# Substitutions in a minibinder against a LAGLIDADG homing endonuclease domain protein

Target, a bacterial homing endonuclease LAGLIDADG domain-containing protein: MHKLSIAQRAYIAGFLDGDGSIYVRLKPNKTYHYFYQVAPNIVFFQSKKERRVLEYLQRITGAGYLRDRKDNIVEYTIGDVESIKSLIKATLPYLYLKKRQAKLMLKILRKKQSIKTAAQFIELAFLIDQFGQLNYSKRRVNIGTSVGRALKAEGKLTP

Starting binder, 93 residues: PSLKEKFKEELRRLLKEVWEEVEKEIKEGKMSEEKFKKVLPEIQETYEKMLKKFGKKVGVPVPSLKKDEEITSEFNRLLFELYMKYRELKRQQ

In silico complex, binder last:
């Protein structure tokens, strides 16, 4: 990830507070030892008319990708662990609304590296569920219950 | 039944007994999320002791048993079922 100026860090933090999301998704995948991929995400949202601001974010960070949605929204997503850590550490002093979510993300990424048992993985699942309380997002409700539903639904993730 | 299948049955009995205690405590209003989280490492520790006993019985070292997909998948499945049952019952209250 590129080095960011103080002004850039503050701008990104304000954008993240207003029109962004910090969360972790548990994706069912039988090839993983505990049957789930831990998928961290930072996402910025904007209308297609204002796509250029997301392109700017991607350019100054040097990370992530853009995706066009059918509802005239563009998503700028950062999903790689090292870029997420770097961005959170750079922006944390300037976050107001999502500071708790940013700290929770760092805790989850650290704890994930030390998991040795199924019990410890379930403890991580409880931490991931906290995003539902912090974000109250429809997507978080699916993640919070997805441990049980994914075992039944065989990997279909529909709202 | 094979010795491995008998071991898997012992795991099923263990998790069934644990669930029965957890369910009772939930219905009595005595099971918090914090308390349930403390049950998980106790179950894991009991499983490790059962692996050690089984390994001595069949002449297989514990590290090899921890790589046995049949055994580890069974325990992981049972523990996830316990967690799912806990979440569902707490949701109903």
């Amino acid at each position: 990830m590129h080095k960011l100026s103080i002004a850039q860090r503050a701008y990104i933090a304000g954008f993240l507070d207003g029109d962004g999301s910090i969360y972790v998704r548990l994706k069912p995948n039988k090839t993983y030892h505990y049957f789930y991929q831990v998928a961290p995400n930072i996402v910025f949202f904007q209308s297609k008319k204002e796509r250029r601001v997301l392109e700017y974010l991607q350019r100054i960070t040097g990370a992530g990708y853009l995706r066009d949605r059918k509802d005239n929204i563009v998503e700028y997503t950062i999903g790689d662990v090292e870029s997420i850590k770097s961005l959170i550490k750079a922006t944390l002093p300037y976050l107001y609304l999502k500071k708790r979510q940013a700290k929770l993300m760092l805790k989850i990424l650290r704890k994930k590296q030390s998991i040795k048992t199924a019990a410890q993985f379930i403890e991580l699942a409880f931490l991931i569920d906290q995003f539902g309380q912090l974000n109250y997002s429809k997507r978080r409700v699916n993640i919070g219950t997805s441990v049980g539903r994914a075992l039944k639904a065989e990997g279909k993730l529909t709202p | 039944p094979s010795l491995k299948e008998k071991f898997k049955e012992e795991l099923r009995r263990l998790l069934k007994e644990v669930w029965e205690e957890v369910e009772k405590e939930i219905k009595e209003g005595k099971m918090s999320e914090e308390k349930f989280k403390k049950v998980l490492p106790e179950i894991q520790e009991t499983y490790e002791k059962m692996l050690k006993k089984f390994g001595k019985k069949v002449g297989v070292p514990v590290p090899s048993l921890k790589k046995d997909e049949e055994i580890t998948s069974e325990f992981n499945r049972l523990l996830f079922e316990l967690y799912m049952k806990y979440r569902e019952l707490k949701r109903q209250q």

The site centres on a helical stretch of the target, where Ala118, Ala119, Phe121, Ile122 and Phe126 form a nonpolar surface alongside the acidic Glu123 and Asp129. The target's aromatic run from His33 to Tyr36 lies nearby. The binder meets the site with its second and fourth helices. All structures and binding effects here are computed, not measured.

Round 1. In this binder, Lys37 to Thr with Arg87 to His is predicted to reduce binding. In the starting design, Lys37 lies against target Phe126 and Arg87 forms a salt bridge with target Asp129. The variant cannot be placed reliably, so its contacts are unknown, though a shorter, mostly neutral histidine would be unlikely to keep that bridge. The start remains the running best.

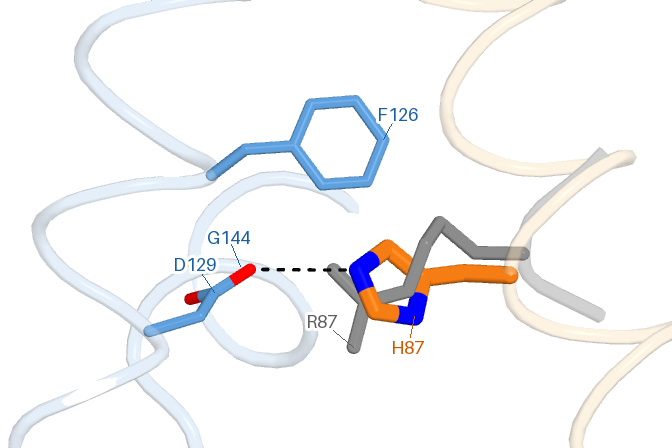
Arg87 to His, with the old side chain in gray, the new one in orange, and target Phe126, Asp129 and Gly144 in blue. Throughout, dashed lines are the polar contacts of just the one model drawn; the text goes by what most predictions agree on, which may be fewer bonds.

Round 2. Leu40 to Ala with Pro41 to Arg seems to help predicted binding greatly. Leu40 rests on target Ile122, whereas Ala40 only grazes it and Ala119. Pro41 hardly reaches the target, but Arg41 forms a salt bridge with its Glu123. The binder shifts, and its Lys37 also meets Glu123. Less bulk, a complementary charge and removal of a helix-straining proline may each contribute. Both substitutions are carried forward.

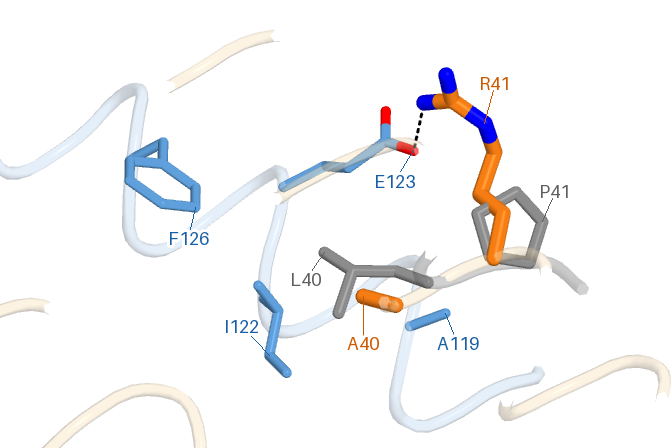
Leu40 to Ala and Pro41 to Arg, with target Ala119, Ile122, Glu123 and Phe126.

Round 3. In silico, Leu3 to Glu with Arg87 to Lys should leave affinity about the same. Binder position 3 has no lasting target contact in either form. Although the pose moves, Lys87 keeps the salt bridge to target Asp129, suggesting that either positive side chain serves. The running best is unchanged.

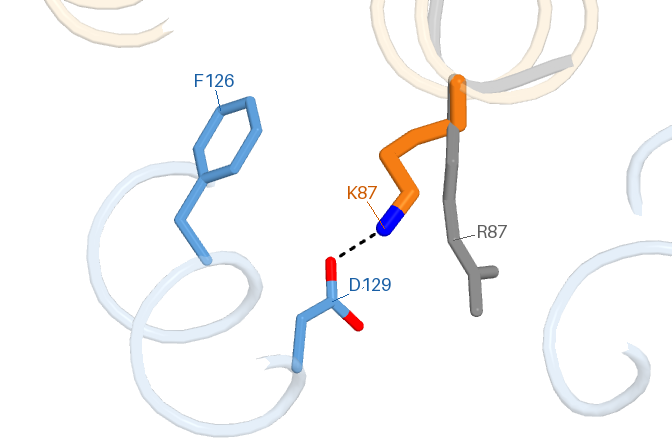
Arg87 to Lys beside target Phe126 and Asp129, with the old binder laid onto the new pose.

Round 4. In the variant with Gln44 to Glu and Ser73 to Asp, the modelled hold on the target is weaker. Gln44 hydrogen bonds to the backbone of target Ala118 and Ala119, while Glu44 keeps only the bond to Ala119. Asp73 touches target Phe35 as serine does, but binder Arg77 loses Phe35 and binder Leu79 loses Ala119. Either new carboxylate could be responsible, and neither is kept.

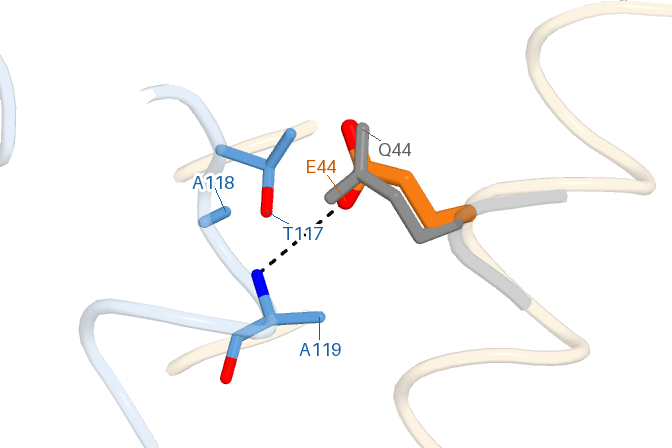
Gln44 to Glu, with target Thr117, Ala118 and Ala119.

Round 5. All told, the variant with Glu33 to Leu and Glu88 to Asp is expected to bind more weakly. Binder residue 33 lies against target Phe126 before and after, and residue 88 makes no consistent contact. Leucine might seem a natural partner for an aromatic ring, and the contacts do not explain the loss. The pair is dropped.

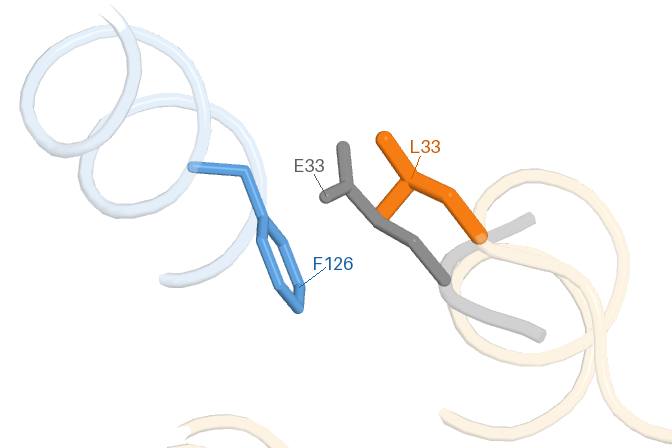
Glu33 to Leu, with target Phe126.

Round 6. What Gln44 to Glu with Met84 to Glu produces is essentially unaltered predicted binding. Glu44 again lacks the backbone bond to target Ala118. Met84 only brushes target Tyr36, whereas Glu84 hydrogen bonds to it, and binder Asn76 and Phe80 gain contacts with target Phe35 and Tyr34, respectively. A gain at position 84 may offset a cost at 44. The running best stands.

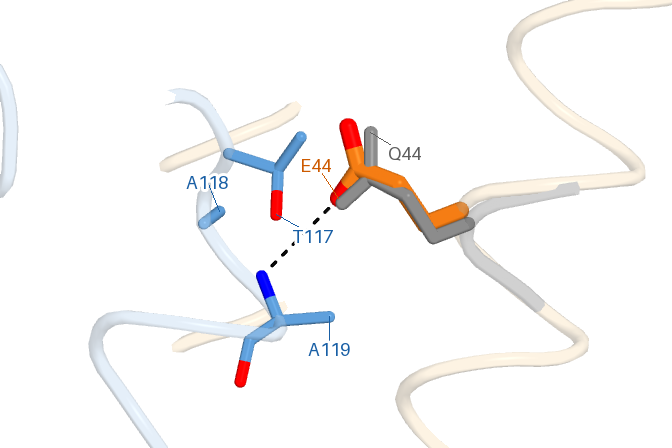
Gln44 to Glu beside target Thr117, Ala118 and Ala119.

Round 7. In this binder, Leu79 to Phe with Met84 to Val reduces computed binding. Phe79 covers the same target residues as leucine, Ala118, Ala119 and Ile122, and Val84 is as marginal to target Tyr36 as methionine. The pose shifts, parting binder Lys37 from target Glu123. The larger ring may displace the binder, or valine may suit the helix poorly. Neither is retained.

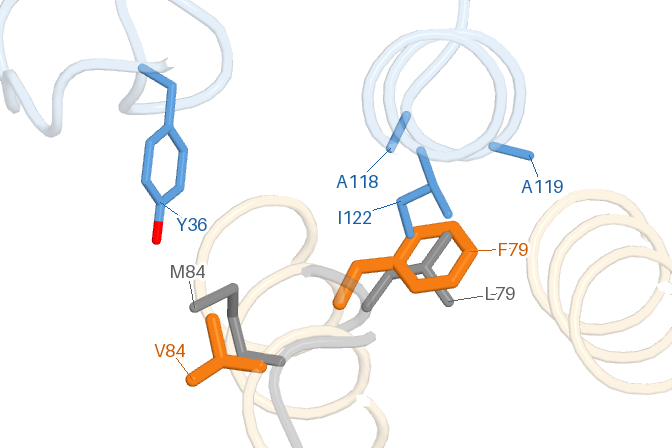
Leu79 to Phe and Met84 to Val, with target Tyr36, Ala118, Ala119 and Ile122.

Round 8. Glu33 to Asp with Arg41 to Lys seems neutral for predicted binding. Asp33 stays against target Phe126. Lys41 gives up the salt bridge to target Glu123 and merely skims Ala119, while binder Lys37 also loses Glu123. The bridge thus appears dispensable, so the gain in round 2 may owe more to removing leucine or proline. The running best keeps Glu33 and Arg41.

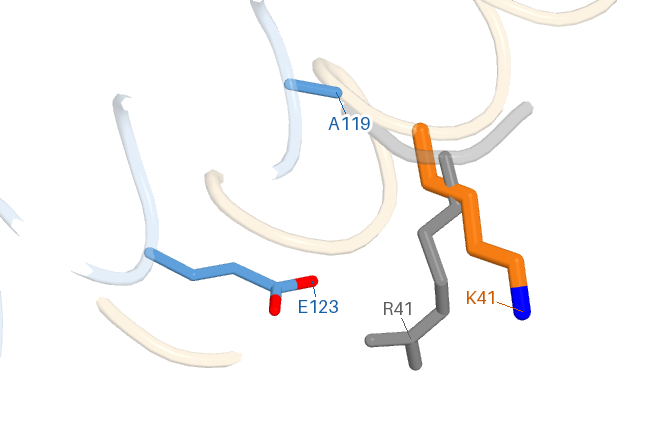
Arg41 to Lys, with target Ala119 and Glu123.

Round 9. In silico, Glu33 to Asp with Ala40 to Val should not appreciably alter affinity. Asp33 again keeps target Phe126. Val40 settles against target Ala119 and Ile122, which alanine scarcely reaches, while binder Lys37 loses target Glu123. Position 40 appears to have room for valine without needing it, and the variant is set aside.

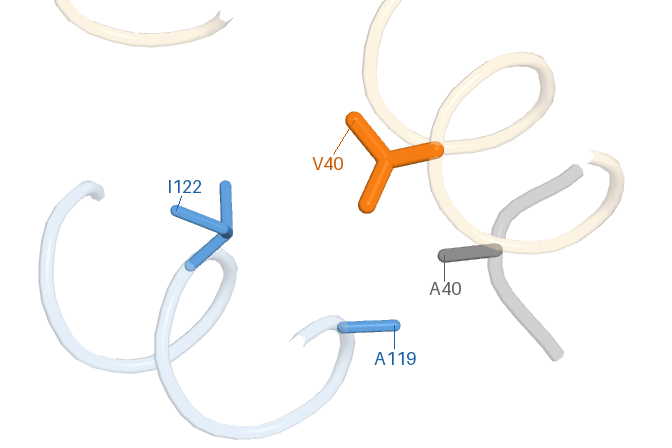
Ala40 to Val, with target Ala119 and Ile122.

Round 10. With Lys37 to Gln and Arg91 to Phe, the binder's predicted hold on the target is weaker. Gln37 keeps lysine's contacts with target Glu123 and Phe126, and position 91 has no stable partner either way, so the contacts offer no explanation. Both substitutions remove positive charge, which could matter at a site bearing acidic residues. Neither is carried forward.

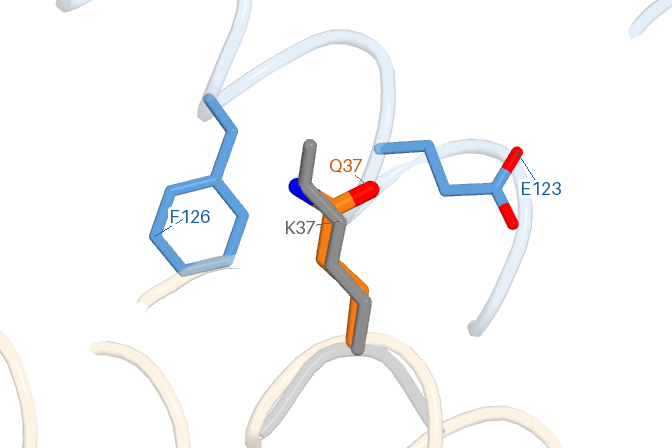
Lys37 to Gln, with target Glu123 and Phe126.

Round 11. All told, the variant with Gln44 to Tyr and Asn76 to Val is predicted to bind far more weakly. In the running best, Gln44 bonds to the target backbone and Asn76 sits against target Tyr34 and Ala118. No dependable pose emerges for the variant. Tyrosine may be too bulky for glutamine's place, and valine lacks asparagine's polar amide, but their effects cannot be separated. Both are discarded.

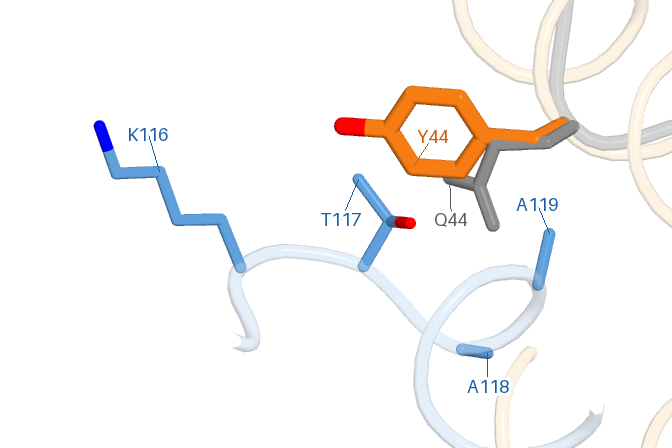
Gln44 to Tyr near target Lys116, Thr117, Ala118 and Ala119, with the variant laid onto the earlier design's pose.

Round 12. What Phe80 to Ile with Tyr83 to Phe produces is tighter modelled binding. Ile80 keeps target Tyr36, Phe121 and Ile122 and trades Ala125 for Tyr34. Phe83 loses tyrosine's hydrogen bond to target Asp129 but still covers Ile122, Ala125 and Phe126, and binder Met84 now rests on target Tyr36. The smaller nonpolar pair may let the fourth helix seat better. Both join the running best.

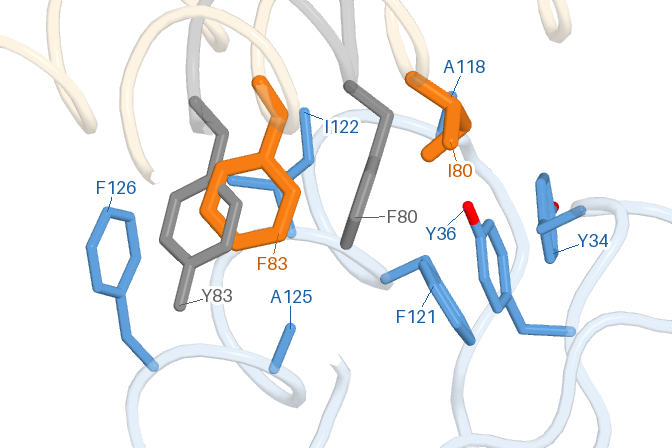
Phe80 to Ile and Tyr83 to Phe, with target Tyr34, Tyr36, Phe121, Ile122, Ala125 and Phe126.

Round 13. In this binder, Met84 to Glu with Arg87 to Lys boosts predicted binding. Glu84 adds a hydrogen bond to methionine's contact with target Tyr36 and reaches Val147, while Lys87 preserves the salt bridge to target Asp129. The gain comes although binder Ile80 leaves Tyr36 and binder Glu33 now lies near the like-charged Asp129. Since Lys87 appears neutral in round 3, Glu84 is the likelier contributor, though it is not tested alone. Both are carried forward.

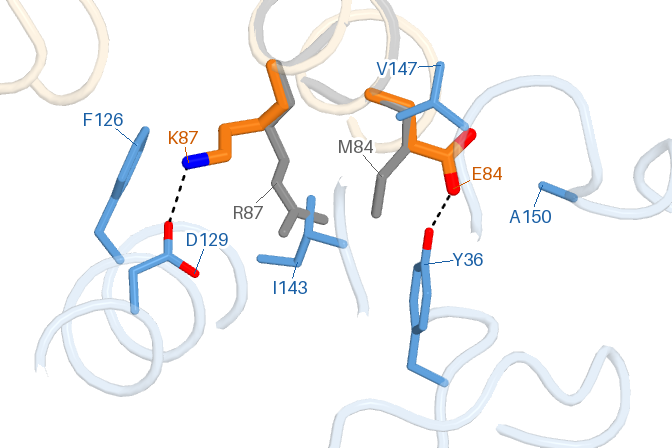
Met84 to Glu and Arg87 to Lys near target Tyr36, Phe126, Asp129 and Val147, with the old binder laid onto the new pose.

Round 14. Ala40 to Val with Phe83 to Tyr seems to make little difference to computed binding. Val40 again makes fuller contact with target Ala119 and Ile122. Tyr83 keeps target Ile122, Ala125 and Phe126, loses Ile143 and does not regain its bond to Asp129, while binder Glu33 no longer crowds that charge. Either ring appears acceptable at 83, hinting that Ile80 matters in round 12. The running best stands.

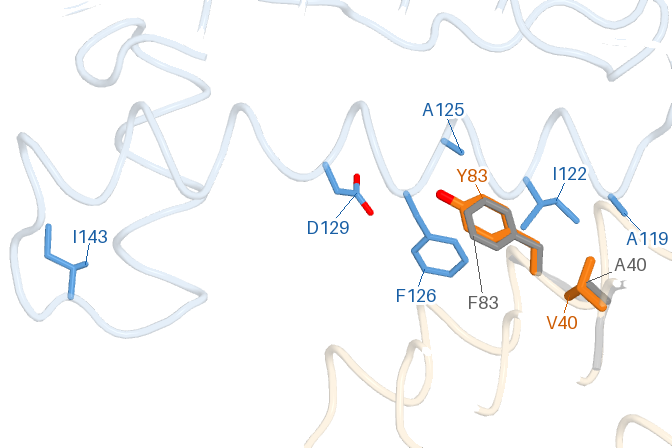
Phe83 to Tyr and Ala40 to Val, with target Ala119, Ile122, Ala125, Phe126, Asp129 and Ile143.

Round 15. In silico, Glu33 to Asp with Tyr86 to Gln should leave affinity much as it is. The shorter Asp33 keeps target Phe126 and avoids Asp129, but Gln86 gives up most of tyrosine's contact with Phe126. Binder Phe36 and Asn76 pick up target Ile122 and Phe35, respectively. These gains and losses may cancel, and neither substitution is adopted.

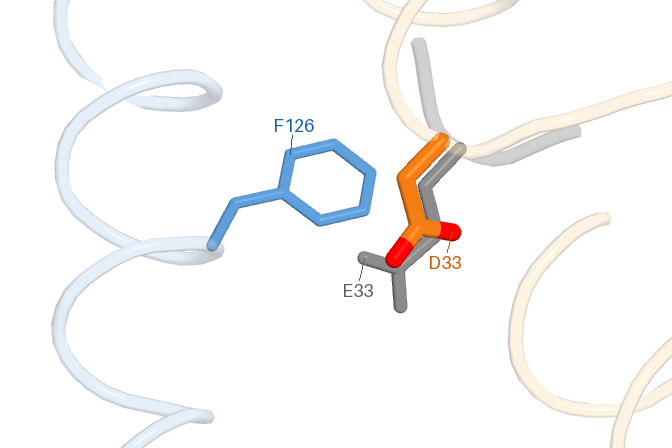
Glu33 to Asp, with target Phe126.

Round 16. In the variant with Gln44 to Met and Arg77 to Val, the expected hold on the target is weaker. Met44 still lies against target Thr117 and Ala119 but makes neither backbone hydrogen bond. Val77, like arginine, touches target Phe35. The missing bonds are a plausible cause, although the lost charge at 77 may also count. The running best is unchanged.

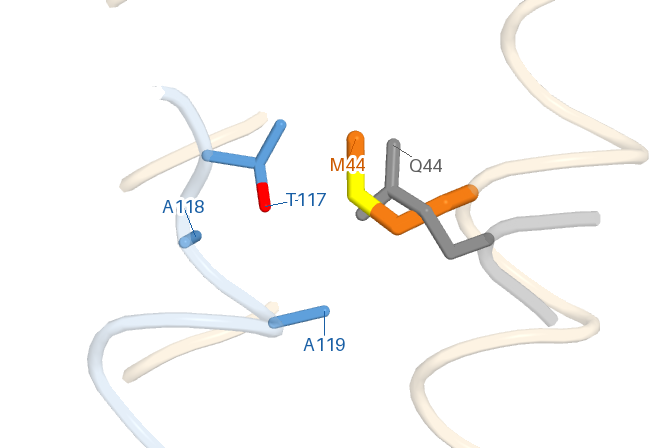
Gln44 to Met, with target Thr117, Ala118 and Ala119.

Round 17. All told, the variant with Gln44 to Ala and Asn76 to Arg is computed to bind much more weakly. Ala44 loses the backbone bonds and hardly reaches target Ala119. Asn76 hydrogen bonds to target His33 and touches Tyr34 and Ala118; Arg76 gives up Ala118 but adds Phe35 and a bond to the His33 backbone. These additions may fail to make up for glutamine, or arginine may itself fit poorly. Neither is kept.

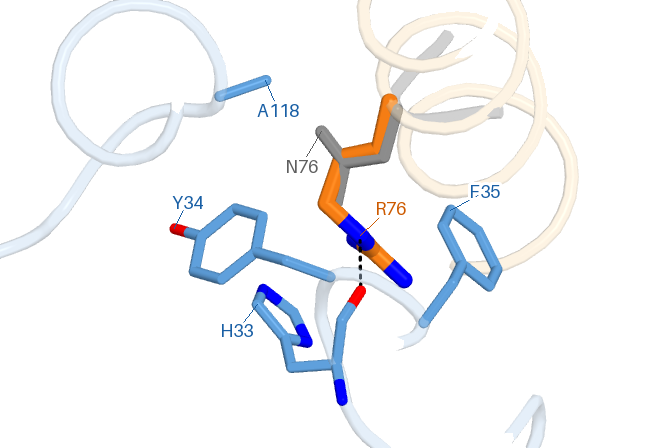
Asn76 to Arg, with target His33, Tyr34, Phe35 and Ala118.

The best design overall comes from round 13 and carries Leu40 to Ala, Pro41 to Arg, Phe80 to Ile, Tyr83 to Phe, Met84 to Glu and Arg87 to Lys. It is predicted to bind far better than the start, with a confidently modelled interface.

Final binder: PSLKEKFKEELRRLLKEVWEEVEKEIKEGKMSEEKFKKVAREIQETYEKMLKKFGKKVGVPVPSLKKDEEITSEFNRLLIELFEKYKELKRQQ

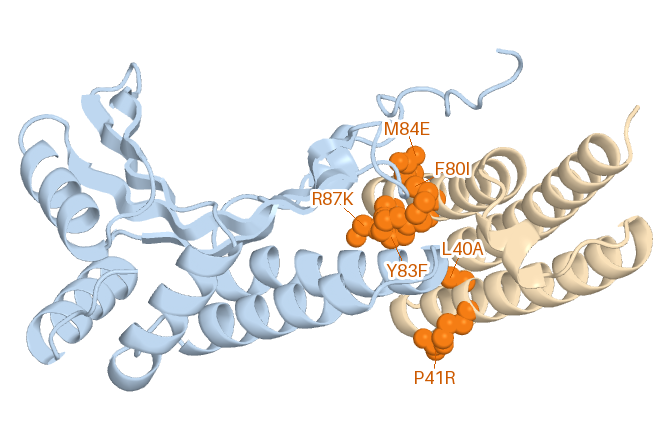
The whole final complex, with the target in pale blue, the binder in pale orange and the side chains that differ from the start as orange spheres.

The predictions favor a nonpolar centre on the binder's fourth helix, with Leu79, Ile80 and an aromatic ring at 83 covering the target surface from Ala118 to Phe126. Around it, they favor binder Glu84 hydrogen bonding to target Tyr36, Lys or Arg at 87 pairing with target Asp129, and Asn76 and Arg77 kept beside target His33 to Phe35. On the second helix, they favor Gln44 against the target backbone at Ala118 and Ala119, a small Ala or Val at 40, Arg or Lys at 41, and Lys37 with Glu or Asp at 33 beside target Phe126.

The cautions all rest on paired substitutions. The predictions weigh against leucine at 40 together with proline at 41, phenylalanine at 79 together with valine at 84, and loss of positive charge at binder positions 37 and 87. They weigh especially heavily against replacing both of the binder's amides, Gln44 and Asn76, at once.